# A minibinder interface with a DUF6922 protein

The target was a DUF6922 domain-containing protein from the Microgenomates group.

Target sequence: MAKLPSFLKRYFWDVKFSNLDSKKRSTYIIERLLELGNINALHWVFKKYPQTTIKQIICQSPALSKKTANFWSLILDIPKNQIRCLQPDFQKIHKAIWPY

Starting binder: MSEKEKEEGVKELIELLREVGEEDPEVAEELKKILEEHEGKISREYVKELLILAWFVFVEIKDPKLSKRFAKFLEYLQKVLKENQ

All structures and binding effects described here were computed, not measured.

## Binder helix 3 and its flanks

The first variant changed binder isoleucine 52 to glutamate and phenylalanine 70 to tyrosine, and it underperformed its parent, the starting design, in silico. Ile52 on helix 3 had rested against target Trp72 and Ile75, and Phe70 on helix 4 against target Phe71. The variant could not be placed reliably on the target, so its contacts were unknown, but a carboxylate probably suited this nonpolar patch poorly.

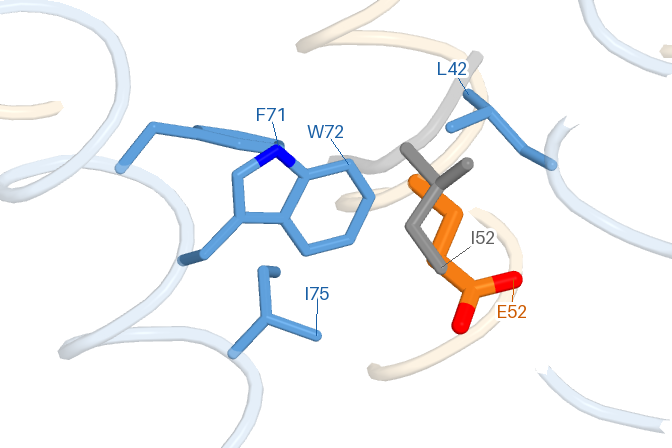
Isoleucine 52 to glutamate, with the old side chain in gray, the new one in orange, and target Leu42, Phe71, Trp72 and Ile75 in blue. These views use one predicted model apiece and draw its polar contacts as dashes; the text goes by what most predictions agree on, which may be fewer bonds.

Changing arginine 44 to asparagine and leucine 51 to phenylalanine gave a variant expected to be a weaker binder. On the parent's helix 3, Arg44 formed a salt bridge with target Asp77, and Leu51 lay against target Ile75. No dependable complex emerged, but a short, neutral asparagine could not have preserved that bridge.

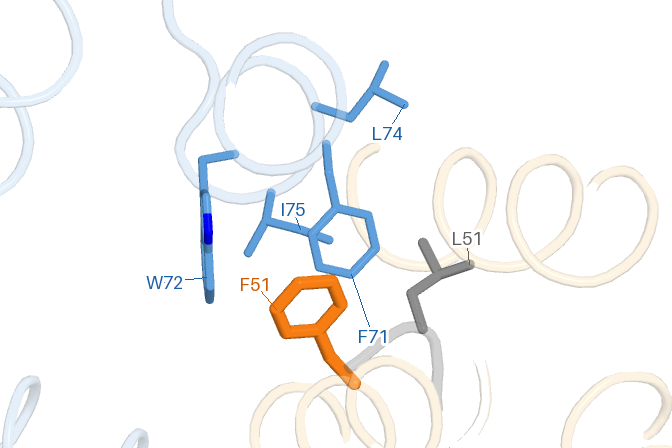
Leucine 51 to phenylalanine, beside target Phe71, Trp72, Leu74 and Ile75.

With leucine 53 to phenylalanine and phenylalanine 56 to arginine, the design underperformed in silico. Leu53 had only grazed target Ile39, whereas Phe56, a turn along helix 3, had covered target Asn38 and Ile39. The new arrangement was uncertain; a charged arginine may have been a poor partner for the target's isoleucine.

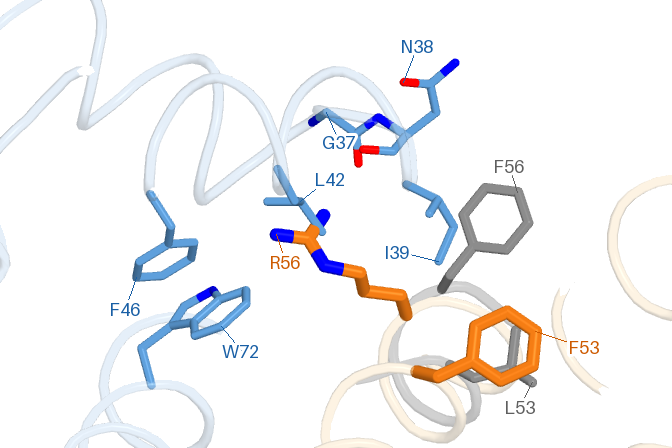
Phenylalanine 56 to arginine and leucine 53 to phenylalanine, near target Asn38, Ile39 and Leu42.

A weaker binder was expected from lysine 48 to glutamate with tryptophan 55 to tyrosine, both on helix 3. Lys48 had hydrogen-bonded to the backbone of target Ile75 and paired with Asp77, while Trp55 had lain against target Lys67, Thr68 and Phe71. Although the variant's contacts were unresolved, glutamate would tend to repel the aspartate, and tyrosine offered a smaller ring surface.

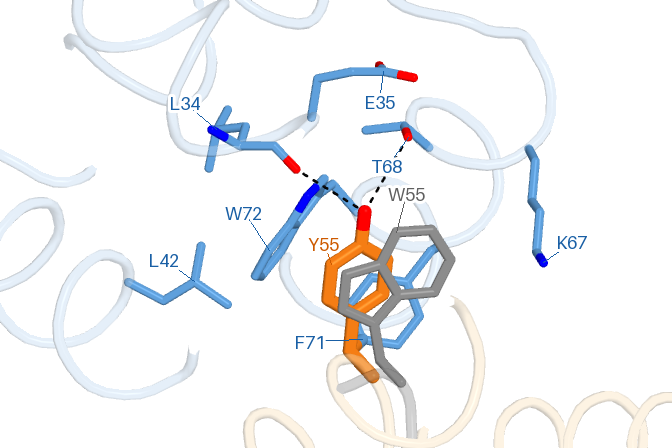
Tryptophan 55 to tyrosine, among target residues including Lys67, Thr68 and Phe71.

The variant carrying leucine 53 to methionine and glutamine 85 to leucine underperformed in silico. Leu53 had made only glancing contact with target Ile39, as had the binder's C-terminal Gln85 with target Asp77. These marginal contacts did not explain the result, and the variant had no reliable placement.

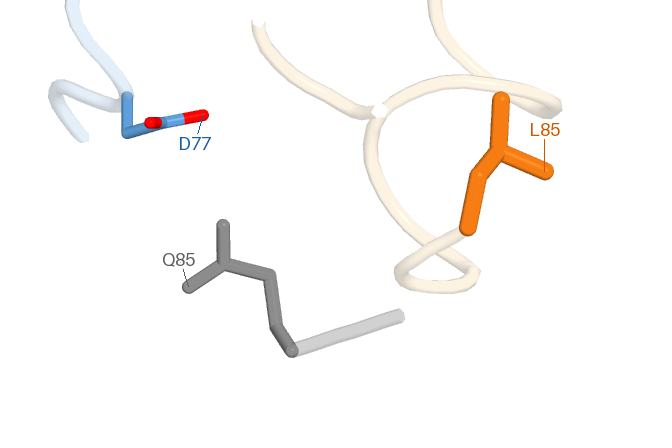
Glutamine 85 to leucine, near target Asp77.

Glutamate 30 to alanine, combined with lysine 48 to glycine, was expected to make a weaker binder. Glu30 on helix 2 had merely brushed target Ile39 and His43. With no trustworthy complex to inspect, the likelier cause was glycine, which removed the side chain that reached target Ile75 and Asp77 and may also have loosened helix 3.

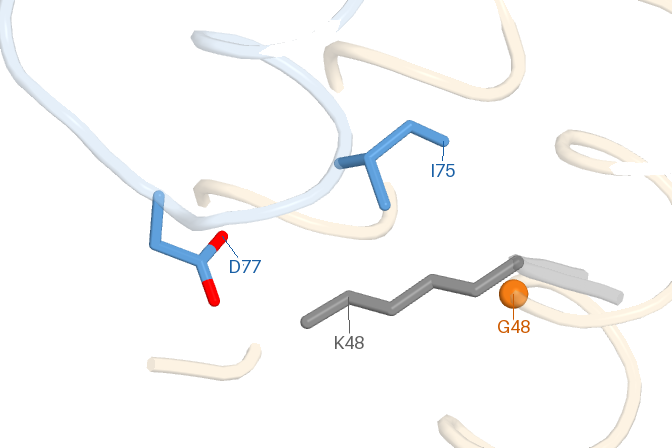
Lysine 48 to glycine, beside target Ile75 and Asp77.

The next variant changed leucine 51 to valine and leucine 53 to aspartate, and it underperformed in silico. Its position on the target was unclear. Valine may have fallen short of target Ile75, which Leu51 had reached, and aspartate put a charge where Leu53 had skimmed target Ile39. Both replacements also had a lower helix propensity than leucine.

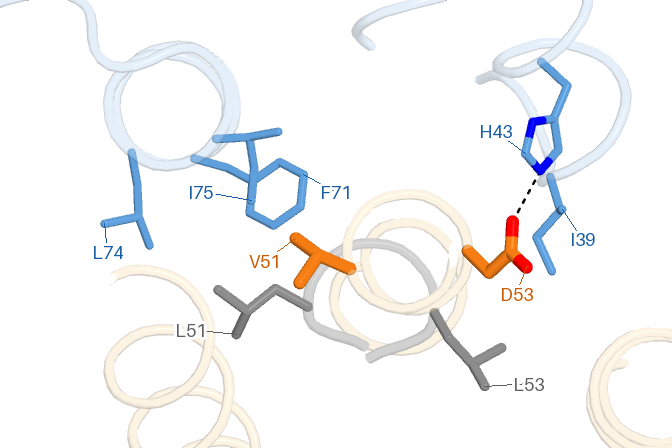
Leucine 51 to valine and leucine 53 to aspartate, with target residues including Ile39, His43 and Ile75.

Lysine 48 to histidine with glutamine 85 to asparagine produced what was expected to be a weaker binder. Both parent residues lay near target Asp77, but only Lys48 formed a salt bridge with it. The new contacts could not be assigned; histidine, shorter and mostly uncharged at neutral pH, probably substituted poorly for lysine.

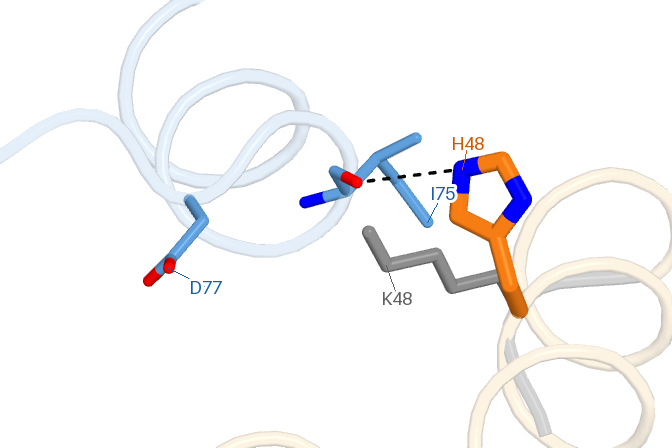
Lysine 48 to histidine, next to target Ile75 and Asp77.

After the changes leucine 51 to methionine and tryptophan 55 to leucine, the design underperformed in silico. No convincing binding mode was found. Methionine might still have reached target Ile75, but leucine was unlikely to span target Lys67, Thr68 and Phe71 as the broad indole ring had.

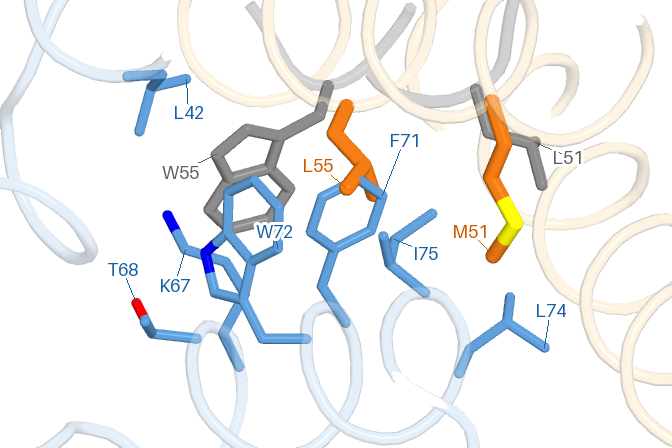
Tryptophan 55 to leucine and leucine 51 to methionine, facing target Lys67, Thr68, Phe71 and Ile75.

Pairing leucine 51 to isoleucine with tryptophan 55 to tyrosine was also expected to give a weaker binder. The parent's contacts with target Ile75, and with Lys67, Thr68 and Phe71, could not be followed in the uncertain complex. This second setback with Tyr55 suggested that an aromatic ring alone was not enough, though another change accompanied it each time.

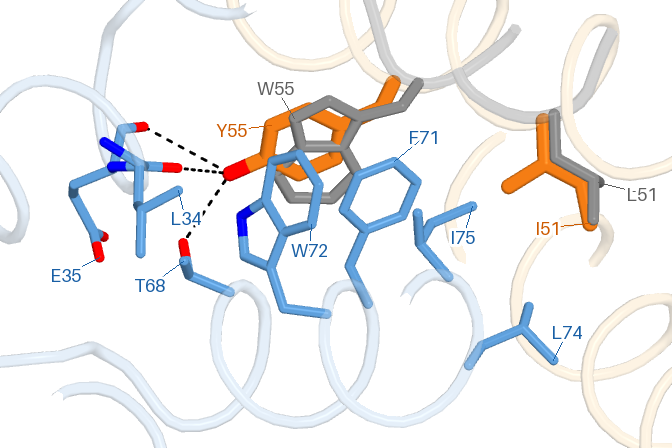
Tryptophan 55 to tyrosine and leucine 51 to isoleucine, near target Thr68, Phe71, Trp72 and Ile75.

Leucine 53 to methionine, this time with glutamine 85 to isoleucine, underperformed in silico. The parent's faint contacts with target Ile39 and Asp77 again offered no explanation, and the variant's orientation was unresolved.

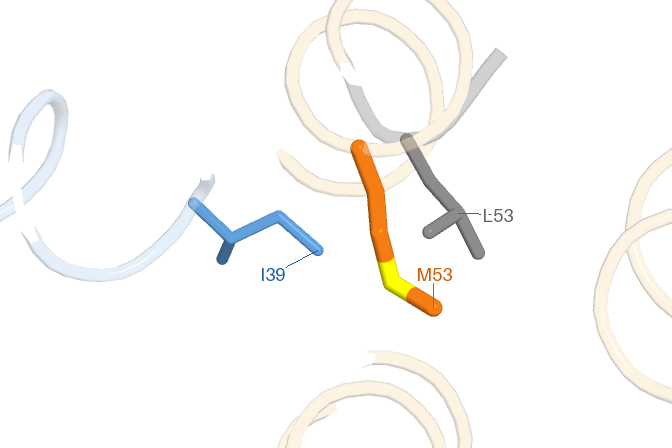
Leucine 53 to methionine, beside target Ile39.

## The target helix from Lys67 to Leu74

A variant with binder phenylalanine 58 to tyrosine and leucine 81 to tyrosine roughly matched the parent in silico and was not carried forward. Tyr58 on helix 3 still leaned on target Lys67, and Tyr81 on helix 4 still met target Leu74. Both sites appeared to accommodate a phenol ring without gaining a new partner.

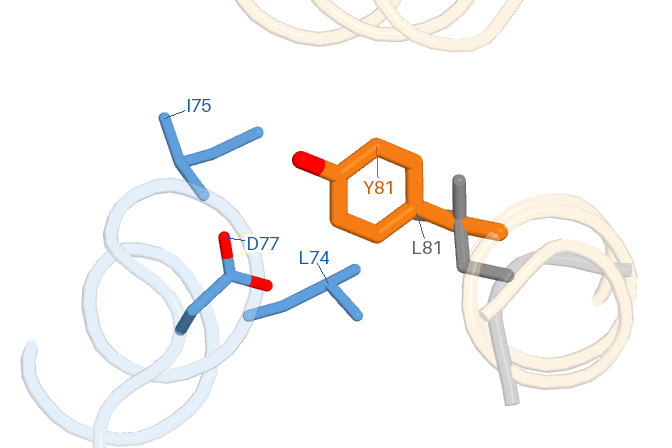
Leucine 81 to tyrosine, with target Leu74, Ile75 and Asp77.

When tryptophan 55 to leucine accompanied phenylalanine 58 to tyrosine, the variant was expected to be a weaker binder, and the starting design remained the parent. Both original rings had touched target Lys67, but their replacements could not be located with confidence. Because Tyr58 had just been tolerated, suspicion fell on the loss of Trp55, which had also covered target Thr68 and Phe71.

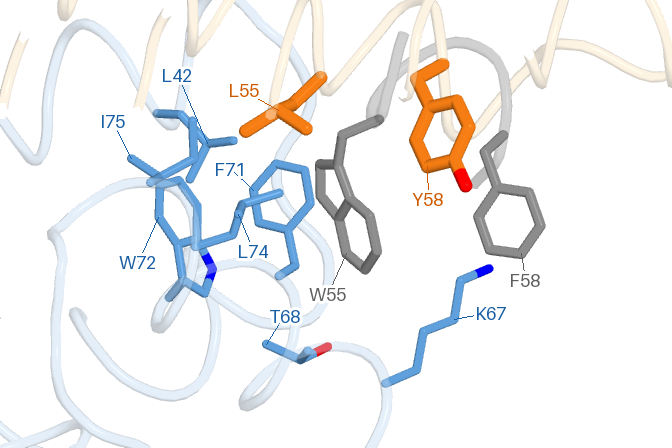
Tryptophan 55 to leucine and phenylalanine 58 to tyrosine, around target Lys67, Thr68 and Phe71.

Changing phenylalanine 58 to aspartate and phenylalanine 70 to isoleucine gave a variant that outperformed the parent in silico by a wide margin and became the new parent. Where Phe58 had simply rested against target Lys67, Asp58 formed a salt bridge with it. Ile70 gave up the contact with target Phe71 and found no steady replacement. Elsewhere, binder Lys48 gained packing against target Ile75, and binder Val59 against target Leu36. Answering the target lysine's charge was a plausible source of the gain, but the smaller residue at position 70 may also have let the binder settle differently.

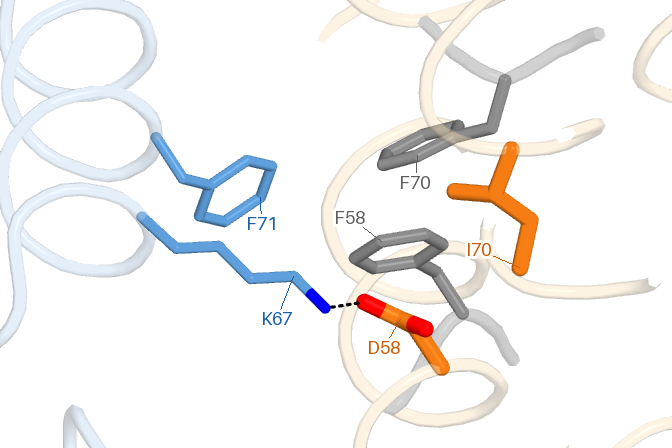
Phenylalanine 58 to aspartate and phenylalanine 70 to isoleucine, with target Lys67 and Phe71.

## The patch at target Asn38 and Ile39

Binder glutamate 26 to leucine with leucine 74 to tryptophan underperformed the new parent in silico and was set aside. On helix 2, Leu26 packed against target Ile39, where Glu26 had only skimmed Asn38 and Ile39. On helix 4, Trp74 met target Phe71 as the leucine had. The contacts did not account for the decline, although the bulkier ring or the lost surface charge may have carried a cost.

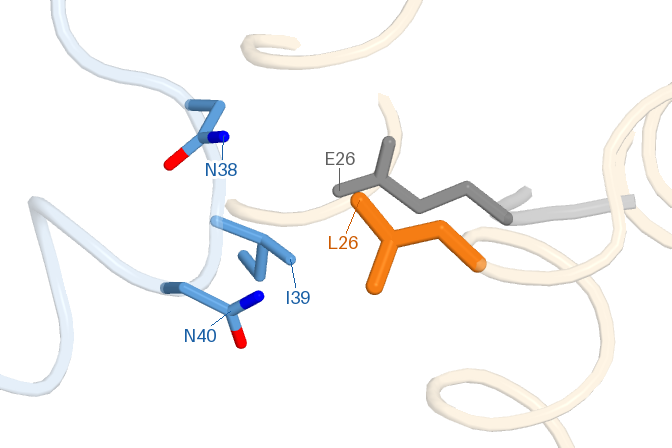
Glutamate 26 to leucine, near target Asn38, Ile39 and Asn40.

The variant with valine 27 to isoleucine and phenylalanine 56 to valine was expected to be a much stronger binder, and both changes were kept. Position 27 on helix 2 had no persistent target contact before or after. Val56 retained the packing against target Asn38 and Ile39, while binder Trp55 lost a contact that it had made with target Trp72 in the parent. A compact nonpolar side chain may have fitted this patch better than phenylalanine or the earlier arginine, or Ile27 may have improved the binder's internal packing; no variant separated these possibilities.

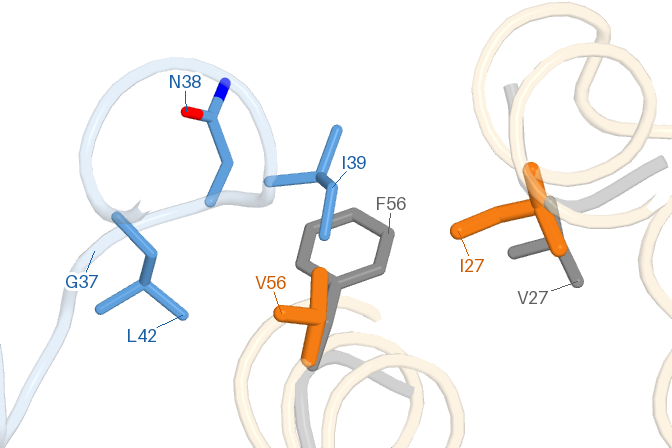
Phenylalanine 56 to valine and valine 27 to isoleucine, with target Gly37, Asn38, Ile39 and Leu42.

## The periphery at the end of binder helix 1

With glutamate 23 to aspartate and aspartate 24 to asparagine, the design outperformed its parent in silico, and both changes were retained. Neither position, at the end of helix 1 and in the following loop, touched the target steadily before or after. Any benefit was presumably indirect, perhaps through the shape of the turn or the removal of a negative charge.

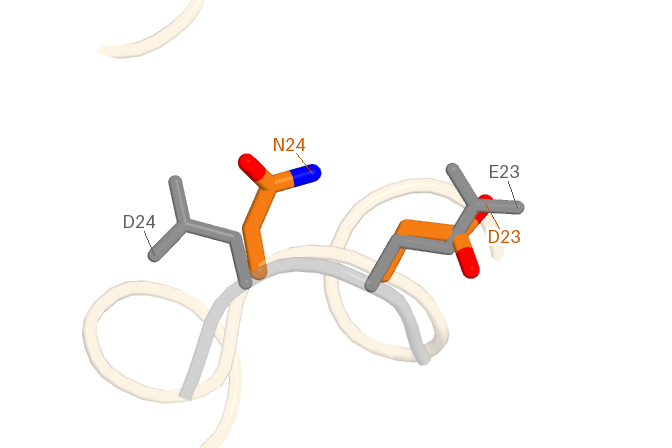
Glutamate 23 to aspartate and aspartate 24 to asparagine, with no target residue close enough to be drawn.

## The whole interface

The best design combined Asp23, Asn24, Ile27, Val56, Asp58 and Ile70. It was expected to be a far stronger binder than the starting design, and its interface was predicted with confidence.

Final binder: MSEKEKEEGVKELIELLREVGEDNPEIAEELKKILEEHEGKISREYVKELLILAWVVDVEIKDPKLSKRIAKFLEYLQKVLKENQ

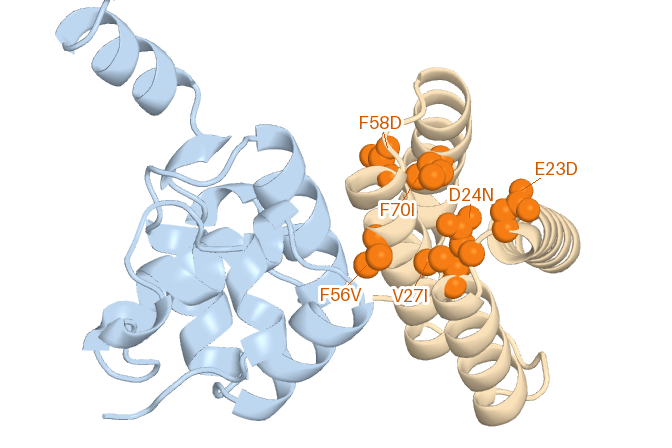
The final complex, with the target in pale blue, the binder in pale orange, and side chains that differ from the start as orange spheres.

The predictions favored a binder whose helix 3 presented a nonpolar center with complementary charges at either end. In the center, Ile52 met target Phe71, Trp72 and Ile75, and the large ring of Trp55 covered target Lys67, Thr68 and Phe71. Small nonpolar side chains sufficed nearby, with Val56 against target Asn38 and Ile39 and Val59 against target Leu36. At one end, the long, positive Arg44 and Lys48 paired with target Asp77, and Lys48 also hydrogen-bonded to the backbone of target Ile75. At the other, the acidic Asp58 and Glu60 paired with target Lys67 and Arg10, respectively.

The neighboring helices lent support. Binder Glu30 lay against target Ile39 and hydrogen-bonded to His43, binder Leu74 met target Phe71, and binder Gln78 and Leu81 met target Leu74. Binder Lys82 sat close to target Lys80, a possible repulsion that no variant tested.

Because changes always came in pairs, preferences at single positions remained inferences. Within that limit, the predictions favored keeping the positive charges at binder positions 44 and 48, leucine at 51 and 53, and tryptophan at 55. They disfavored variants that put glutamate at 52 or arginine at 56, and gave no support to simply adding hydrophobic bulk at the rim.